The target is a bacterial protein annotated as a MazF family transcriptional regulator. Its binding site is a largely hydrophobic patch of strands, bordered by loops and a short helix.

Target sequence: MVSPAAGAVVLIPFPFSDLSQAKLRPALILADAGRGDWILCQITSKAYADPQAIPLTDSDFATGSLRVISYVRPGKLFTANRGLMVAKVGRLRVDAFKQVIEAVISIFQKSLRGM

Starting minibinder: DDSLEKKYGLKITRKQLKRAGRIAKKGYKEFKKEYGVSKELAQQFAEYIFALLYKLINKGPSALKVAKEYVKKEFPKYFPSFSDFLKFVKRLMQ

Predicted starting complex, target first:
């Protein structure tokens, strides 16, 4: 069973627009949202010209690995229930996780300053 | 990504993964057809069927213990009992 925790990298079924191409995608768990729901960040194999994308390499993991250069996209947040999490592939080192969290906070702080 | 799944002790073949995907697609279509639900809810259902089938292959029937609470939380209008859900899933797997 997958035990969700902040900093864990999990596999989930996403995206699912045409189920003939259903795939498991990695995502980074950011925070508990209660009742089995968690806030996650998308992980992709491309940065998509996203200036906020944070590269992840094997050295960013405390346990496990994605084996290929990947990118966390702090602006691509979503919520998923633990029931959708099919496997844990690793956990980030604290400093790598902190970097991602600080990037997400910065996005929200920009909105707050614009009020 | 098959190699990522194999690297972390996932005991599922590409063929099993494809079959789980086909059953999930059938789940999308049959759930939407039978209950007239939105595209978004049908997609959520299909994603859950895929995740559940994956876990059944890897962990066996113990995966069903957590499924009851998820179905009650997310699809209570459509499956008044867990038995109703299981009958629906069994039909998808034919």
């Amino acid at each position: 069973m997958v035990s969700p925790a902040a900093g864990a990298v999990v596999l989930i079924p996403f995206p699912f627009s045409d189920l003939s191409q259903a795939k498991l995608r990695p995502a980074l768990i950011l925070a508990d949202a209660g009742r089995g729901d968690w806030i996650l960040c998308q992980i992709t194999s491309k940065a998509y010209a996203d200036p906020q994308a944070i590269p992840l390499t094997d050295s960013d993991f405390a346990t496990g690995s994605l084996r290929v250069i990947s990118y966390v996209r702090p602006g691509k947040l979503f919520t998923a229930n633990r029931g959708l999490m099919v496997a844990k592939v690793g956990r980030l080192r604290v400093d790598a996780f902190k970097q991602v969290i600080e990037a997400v906070i910065s996005i929200f702080q920009k909105s707050l300053r614009g009020m | 990504d098959d190699s990522l799944e194999k690297k972390y002790g996932l005991k599922i073949t590409r063929k099993q993964l494809k079959r789980a995907g086909r059953i999930a697609k059938k789940g999308y279509k049959e759930f939407k057809k039978e209950y007239g639900v939105s595209k978004e809810l049908a997609q959520q259902f299909a994603e859950y069927i895929f995740a559940l089938l994956y876990k059944l292959i890897n962990k066996g029937p113990s995966a069903l213990k957590v499924a009851k609470e998820y179905v009650k939380k997310e699809f209570p209008k459509y499956f008044p009992s867990f038995s109703d859900f299981l009958k629906f899933v069994k039909r998808l797997m034919q």

The binder's third helix lies across the target's Pro13, Leu24, Leu84 and Val86, while its fourth helix sits by the target's Asp37 and Asn81. Every structure and binding outcome here is computed, and nothing has been measured. Each step is a variant of the running best and is ranked against it.

Y54I increases predicted affinity and becomes the running best. In the third helix, isoleucine meets the same target residues as tyrosine, Leu24 and Val86. A compact aliphatic side chain probably fits this hydrophobic pair better, even though the binder's Ala46 loses contact with target Phe16.

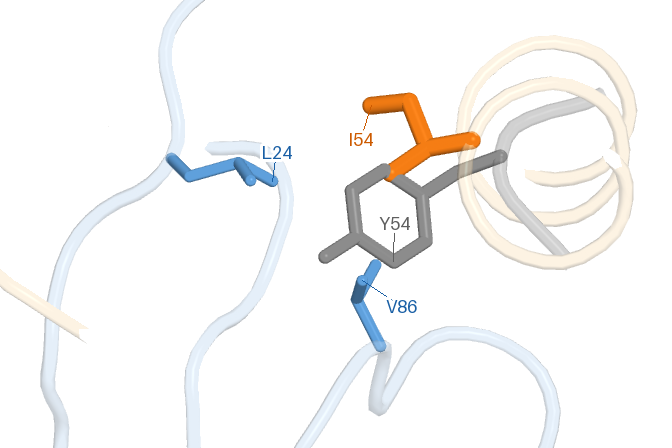
Y54I beside target Leu24 and Val86, with the old side chain gray, the new one orange and target residues blue. These views use one predicted model apiece and draw its polar contacts as dashes; the text counts only contacts that most of the models share.

Together, E47M and K59E are predicted to boost binding, and both are carried forward. In the third helix, Met47 trades glutamate's contact with target Phe16 for Pro13 and Pro15, whose rings suit a nonpolar neighbor. Glu59 hydrogen-bonds to the backbone of target Met1, where lysine had no steady partner. Either mutation could account for the gain.

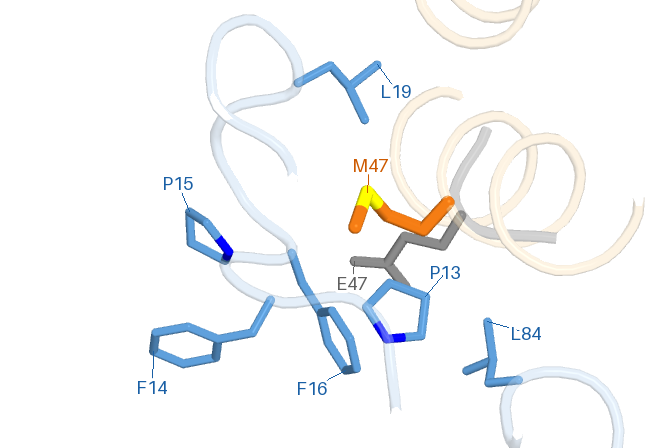
E47M among target Pro13, Pro15 and Phe16.

With K55E and E59D, predicted affinity decreases. The binder's Asp59 preserves the contacts with target Met1. Its Glu55, also in the third helix, still touches target Val86 but loses lysine's hydrogen bond to the Gly83 backbone. Glutamate cannot donate to a carbonyl, making K55E the likelier cause, though the pair does not isolate it.

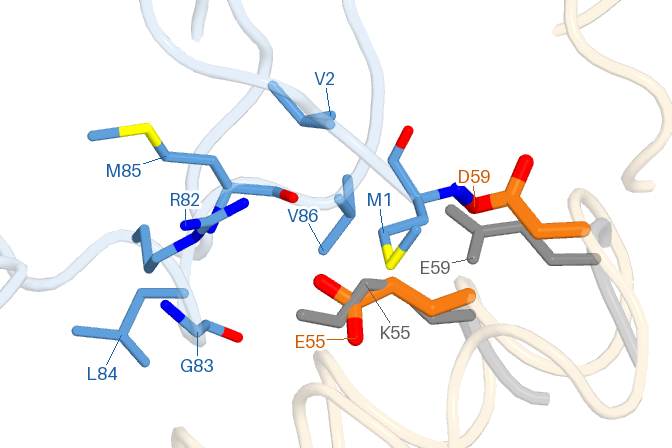
K55E and E59D near target Met1, Gly83 and Val86.

Y70R, in the fourth helix, is predicted to diminish binding sharply. Arginine rests against target Asn81 as tyrosine does, but contacts with target Arg67, Leu24 and Arg35 disappear elsewhere. A long, positively charged side chain here may disturb how the whole binder sits.

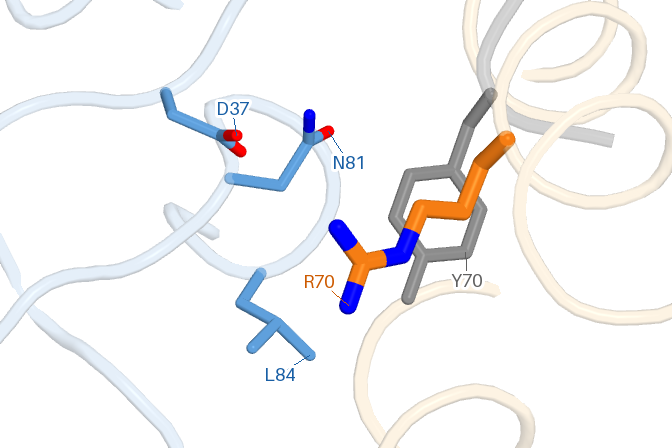
Y70R with target Asp37, Asn81 and Leu84.

Q43T leaves predicted affinity about the same and is not kept. The binder's Gln43 lies against target Ser17, whereas threonine only grazes Pro15 and Leu19, and binder Phe50 picks up target Lys23. This third-helix position seems to contribute little.

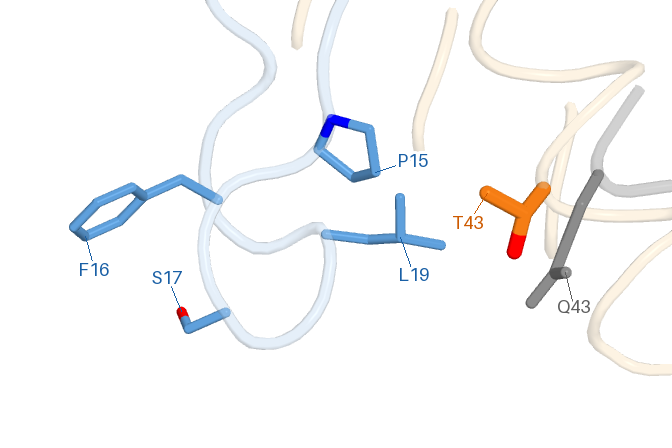
Q43T beside target Pro15, Ser17 and Leu19.

K55V decreases predicted affinity. Valine retains the contact with target Val86, but its side chain cannot hydrogen-bond to the backbone of target Gly83. As a single mutation, it gives cleaner evidence that lysine's amino group matters and that hydrophobic contact alone is a poor substitute.

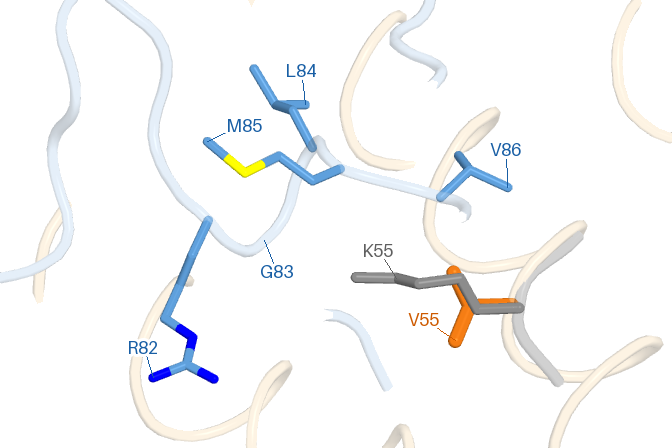
K55V alongside the target segment from Arg82 to Val86.

Y70N makes little difference to predicted binding, so tyrosine stays. Asparagine merely brushes target Asn81 and Gly83. Elsewhere, binder Gln43 gains a hydrogen bond to the target's Phe16 backbone, and binder Ile54 loses target Leu24. The ring appears dispensable, suggesting that the Y70R penalty comes from what arginine introduces.

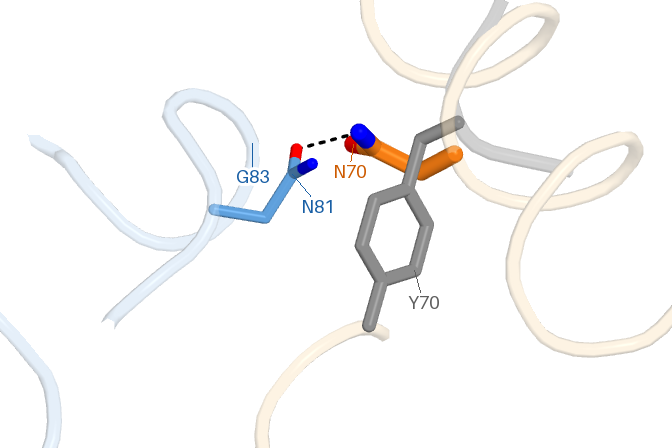
Y70N near target Asn81 and Gly83.

Combining F50E with K55Y brings a large decrease in predicted affinity. The binder's Phe50, in the third helix, covers target Pro13, Ala22 and Leu24; glutamate loses Leu24 and puts a charge against the other two. Binder Tyr55 exchanges the hydrogen bond to target Gly83 for backbone bonds to Arg82 and Met85. Burying a carboxylate is a plausible cause, but the bulky tyrosine may share the blame.

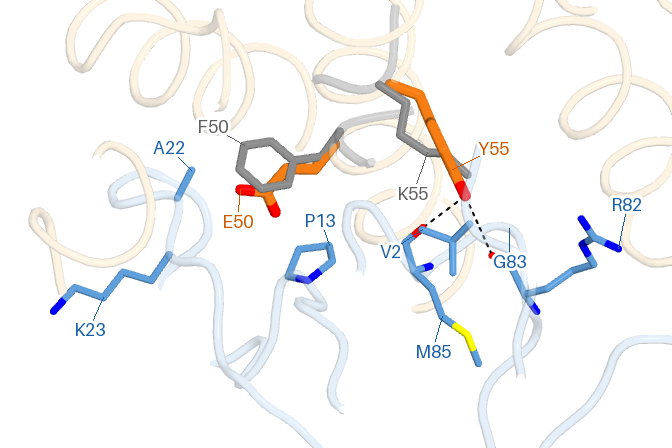
F50E and K55Y with target Pro13, Ala22, Arg82 and Met85.

After Y8H, predicted affinity is essentially unchanged, and the running best stands. In the first helix, histidine keeps target Val89, gives up Leu11 and Leu66, and hydrogen-bonds to the Ser65 backbone. Binder Leu10 gains target Val86 and Ala87, while a hydrogen bond to target Arg67 is lost. These exchanges may simply cancel.

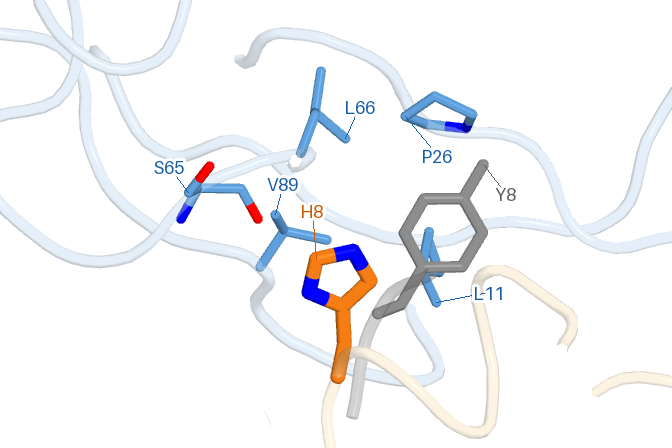
Y8H among target Leu11, Ser65, Leu66 and Val89.

L4I with A51L is predicted to diminish binding greatly. The variant cannot be placed reliably on the target, so its contacts are unknown. In the running best, first-helix Leu4 hardly reaches target Leu24, while third-helix Ala51 nestles against target Pro13 and Leu84. Leucine may be too large for that space, although neither mutation is tested alone.

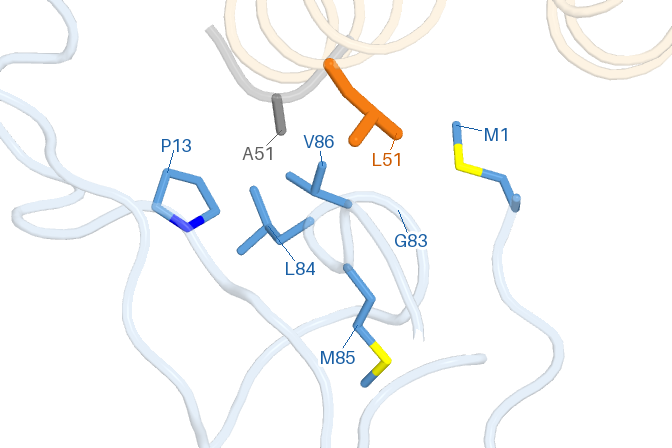
A51L with target Pro13, Leu84 and Val86.

I54W decreases predicted affinity. Tryptophan touches target Leu24 and Val86 just as isoleucine does, so the contacts alone do not explain the result. With tyrosine also ranking below isoleucine, the position seems to prefer a compact aliphatic group to a broad ring.

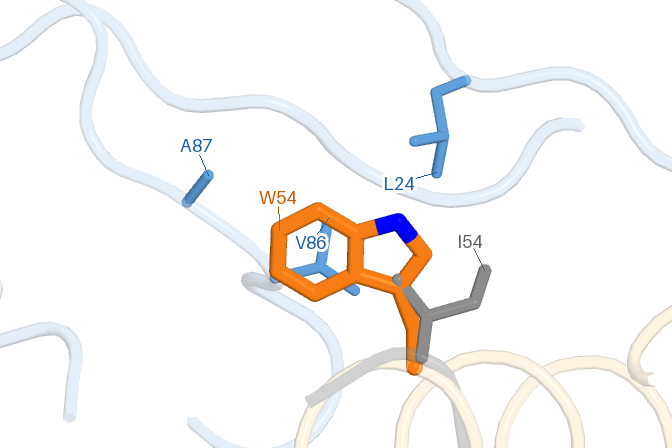
I54W beside target Leu24, Val86 and Ala87.

The step pairing L17Y with Y48F increases predicted affinity substantially, and both mutations join the running best. In the binder's second helix, Leu17 has no steady target contact, but tyrosine lies against target Leu24 and hydrogen-bonds to its backbone. In the third helix, Phe48 sheds a hydroxyl and the contact with target Gly83 while staying on hydrophobic Leu84. Binder Phe50 also gains target Lys23. The new tyrosine anchor is an attractive explanation, but its contribution cannot be separated from that of Y48F.

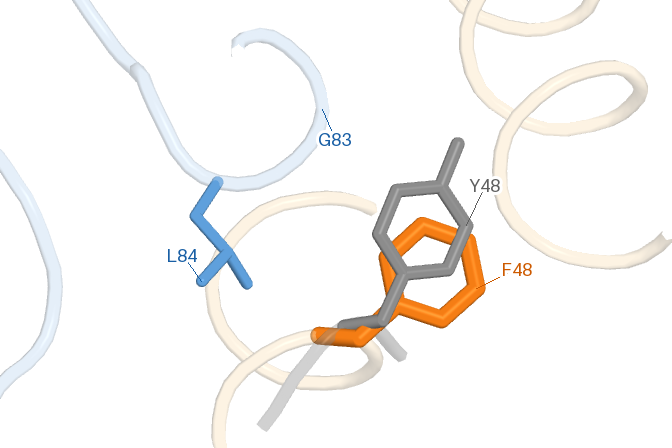
Y48F next to target Gly83 and Leu84.

With K55E and Y70T, predicted affinity decreases steeply. The binder's Lys55 now hydrogen-bonds to the backbones of target Gly83 and Met85, and glutamate forfeits those bonds. Binder Thr70 hydrogen-bonds to target Asn81 but gives up tyrosine's packing against Gly83 and Leu84, and binder Ile54 slips off target Leu24. The result fits the need for a donor at position 55, though both mutations may contribute.

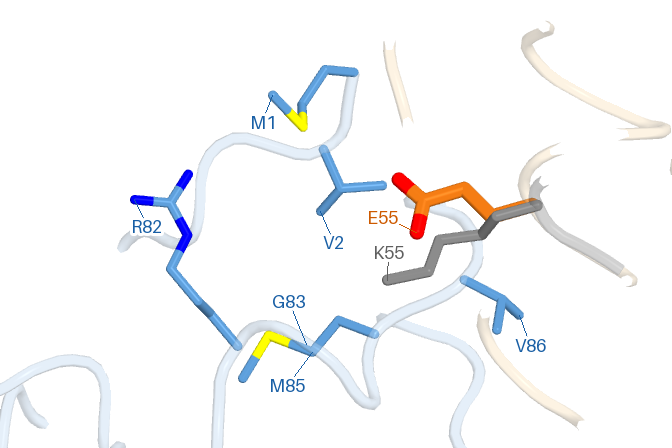
K55E near target Gly83, Met85 and Val86.

S3E plus G21Y is predicted to diminish binding. Binder position 3, in the first helix, has no steady target contact either way. In the second helix, Gly21 only skims target Gln21, whereas tyrosine presses into that loop and hydrogen-bonds to the backbones of Leu19, Ser20 and Gln21. Meanwhile, binder Tyr17 loses its hydrogen bond to target Leu24, and contacts with target Pro15 and Lys23 vanish. The added bulk may displace more valuable interactions than it creates.

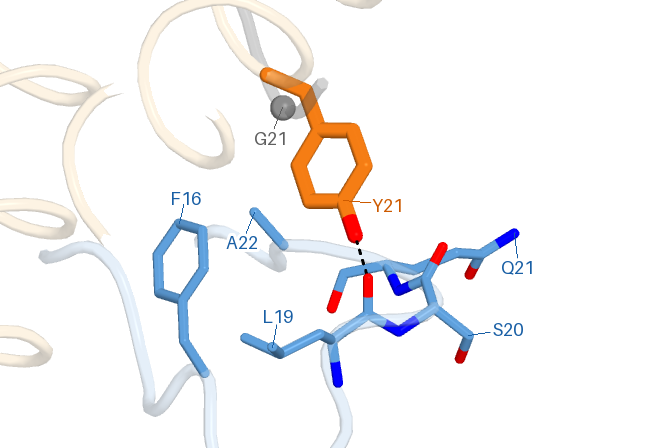
G21Y with target Phe16, Leu19, Ser20, Gln21 and Ala22.

F50E and A51E together cause a large decrease in predicted affinity. No dependable binding orientation emerges, so there are no new contacts to interpret. The original side chains cover target Pro13, Ala22, Lys23, Leu24 and Leu84, and this mostly nonpolar surface probably cannot compensate for stripping water from adjacent carboxylates.

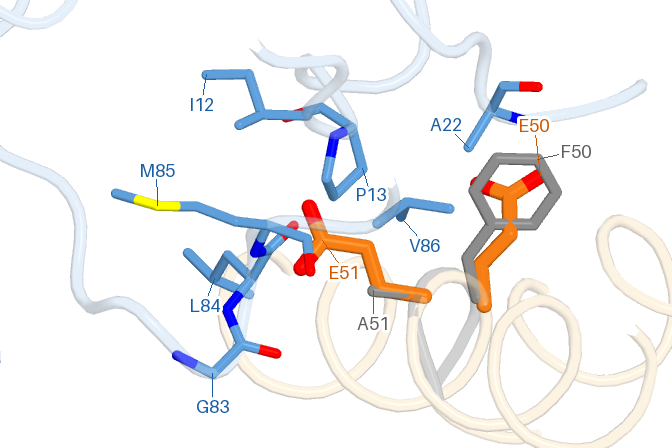
F50E and A51E laid onto the earlier design's pose, with target Pro13, Ala22 and Leu84.

K7L with M47Q leaves predicted binding about level, and neither is adopted. In the first helix, Lys7 touches target Leu66 and Arg67 and hydrogen-bonds to the Leu66 backbone, while leucine only grazes target Leu11. Binder Gln47 keeps target Pro13 and Pro15 but loses Phe14. Both positions appear tolerant, unless opposing effects mask each other.

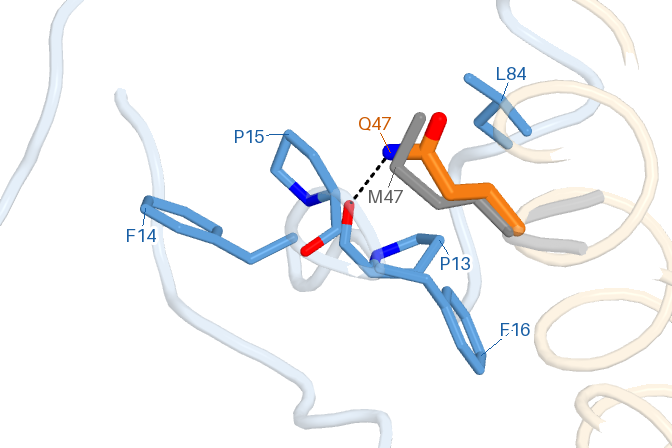
M47Q beside target Pro13, Phe14 and Pro15.

The best design overall carries L17Y, E47M, Y48F, Y54I and K59E. Its predicted affinity is far above that of the start, and its interface is modelled with confidence.

Final sequence: DDSLEKKYGLKITRKQYKRAGRIAKKGYKEFKKEYGVSKELAQQFAMFIFALLIKLINEGPSALKVAKEYVKKEFPKYFPSFSDFLKFVKRLMQ

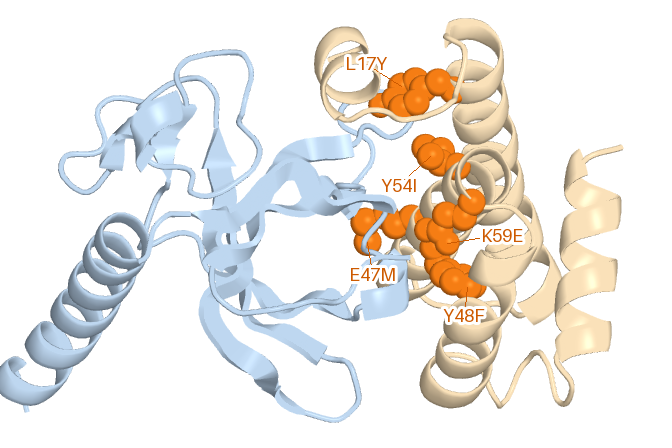
The final complex, with the target pale blue, the binder pale orange and side chains that differ from the start as orange spheres.

The predictions favor a binder whose third helix presents a closely fitted nonpolar face to target Pro13, Ala22, Leu24, Leu84 and Val86. That means phenylalanine at binder position 50, a small alanine at 51 and a compact isoleucine at 54, although only the last is isolated by single mutations. Beside this core, they favor Lys55 as a hydrogen-bond donor to the target backbone at Gly83 and Met85. The binder's Tyr17 and Phe48 are supported as a pair, reaching the backbone of target Leu24 and covering Leu84. So are its Met47 and Glu59, which place an uncharged chain on the target's prolines and an acceptor at its amino terminus.

Binder positions 7, 8, 43 and 47 appear to allow some variation, and 70 accepts asparagine as well as tyrosine. The predictions disfavor large aromatics at 54, loss of the donor at 55 and arginine at 70. On the evidence of paired mutations, they also argue against negative charge at 50 or 51 and added bulk at 51 or 21, even where that bulk makes new contacts.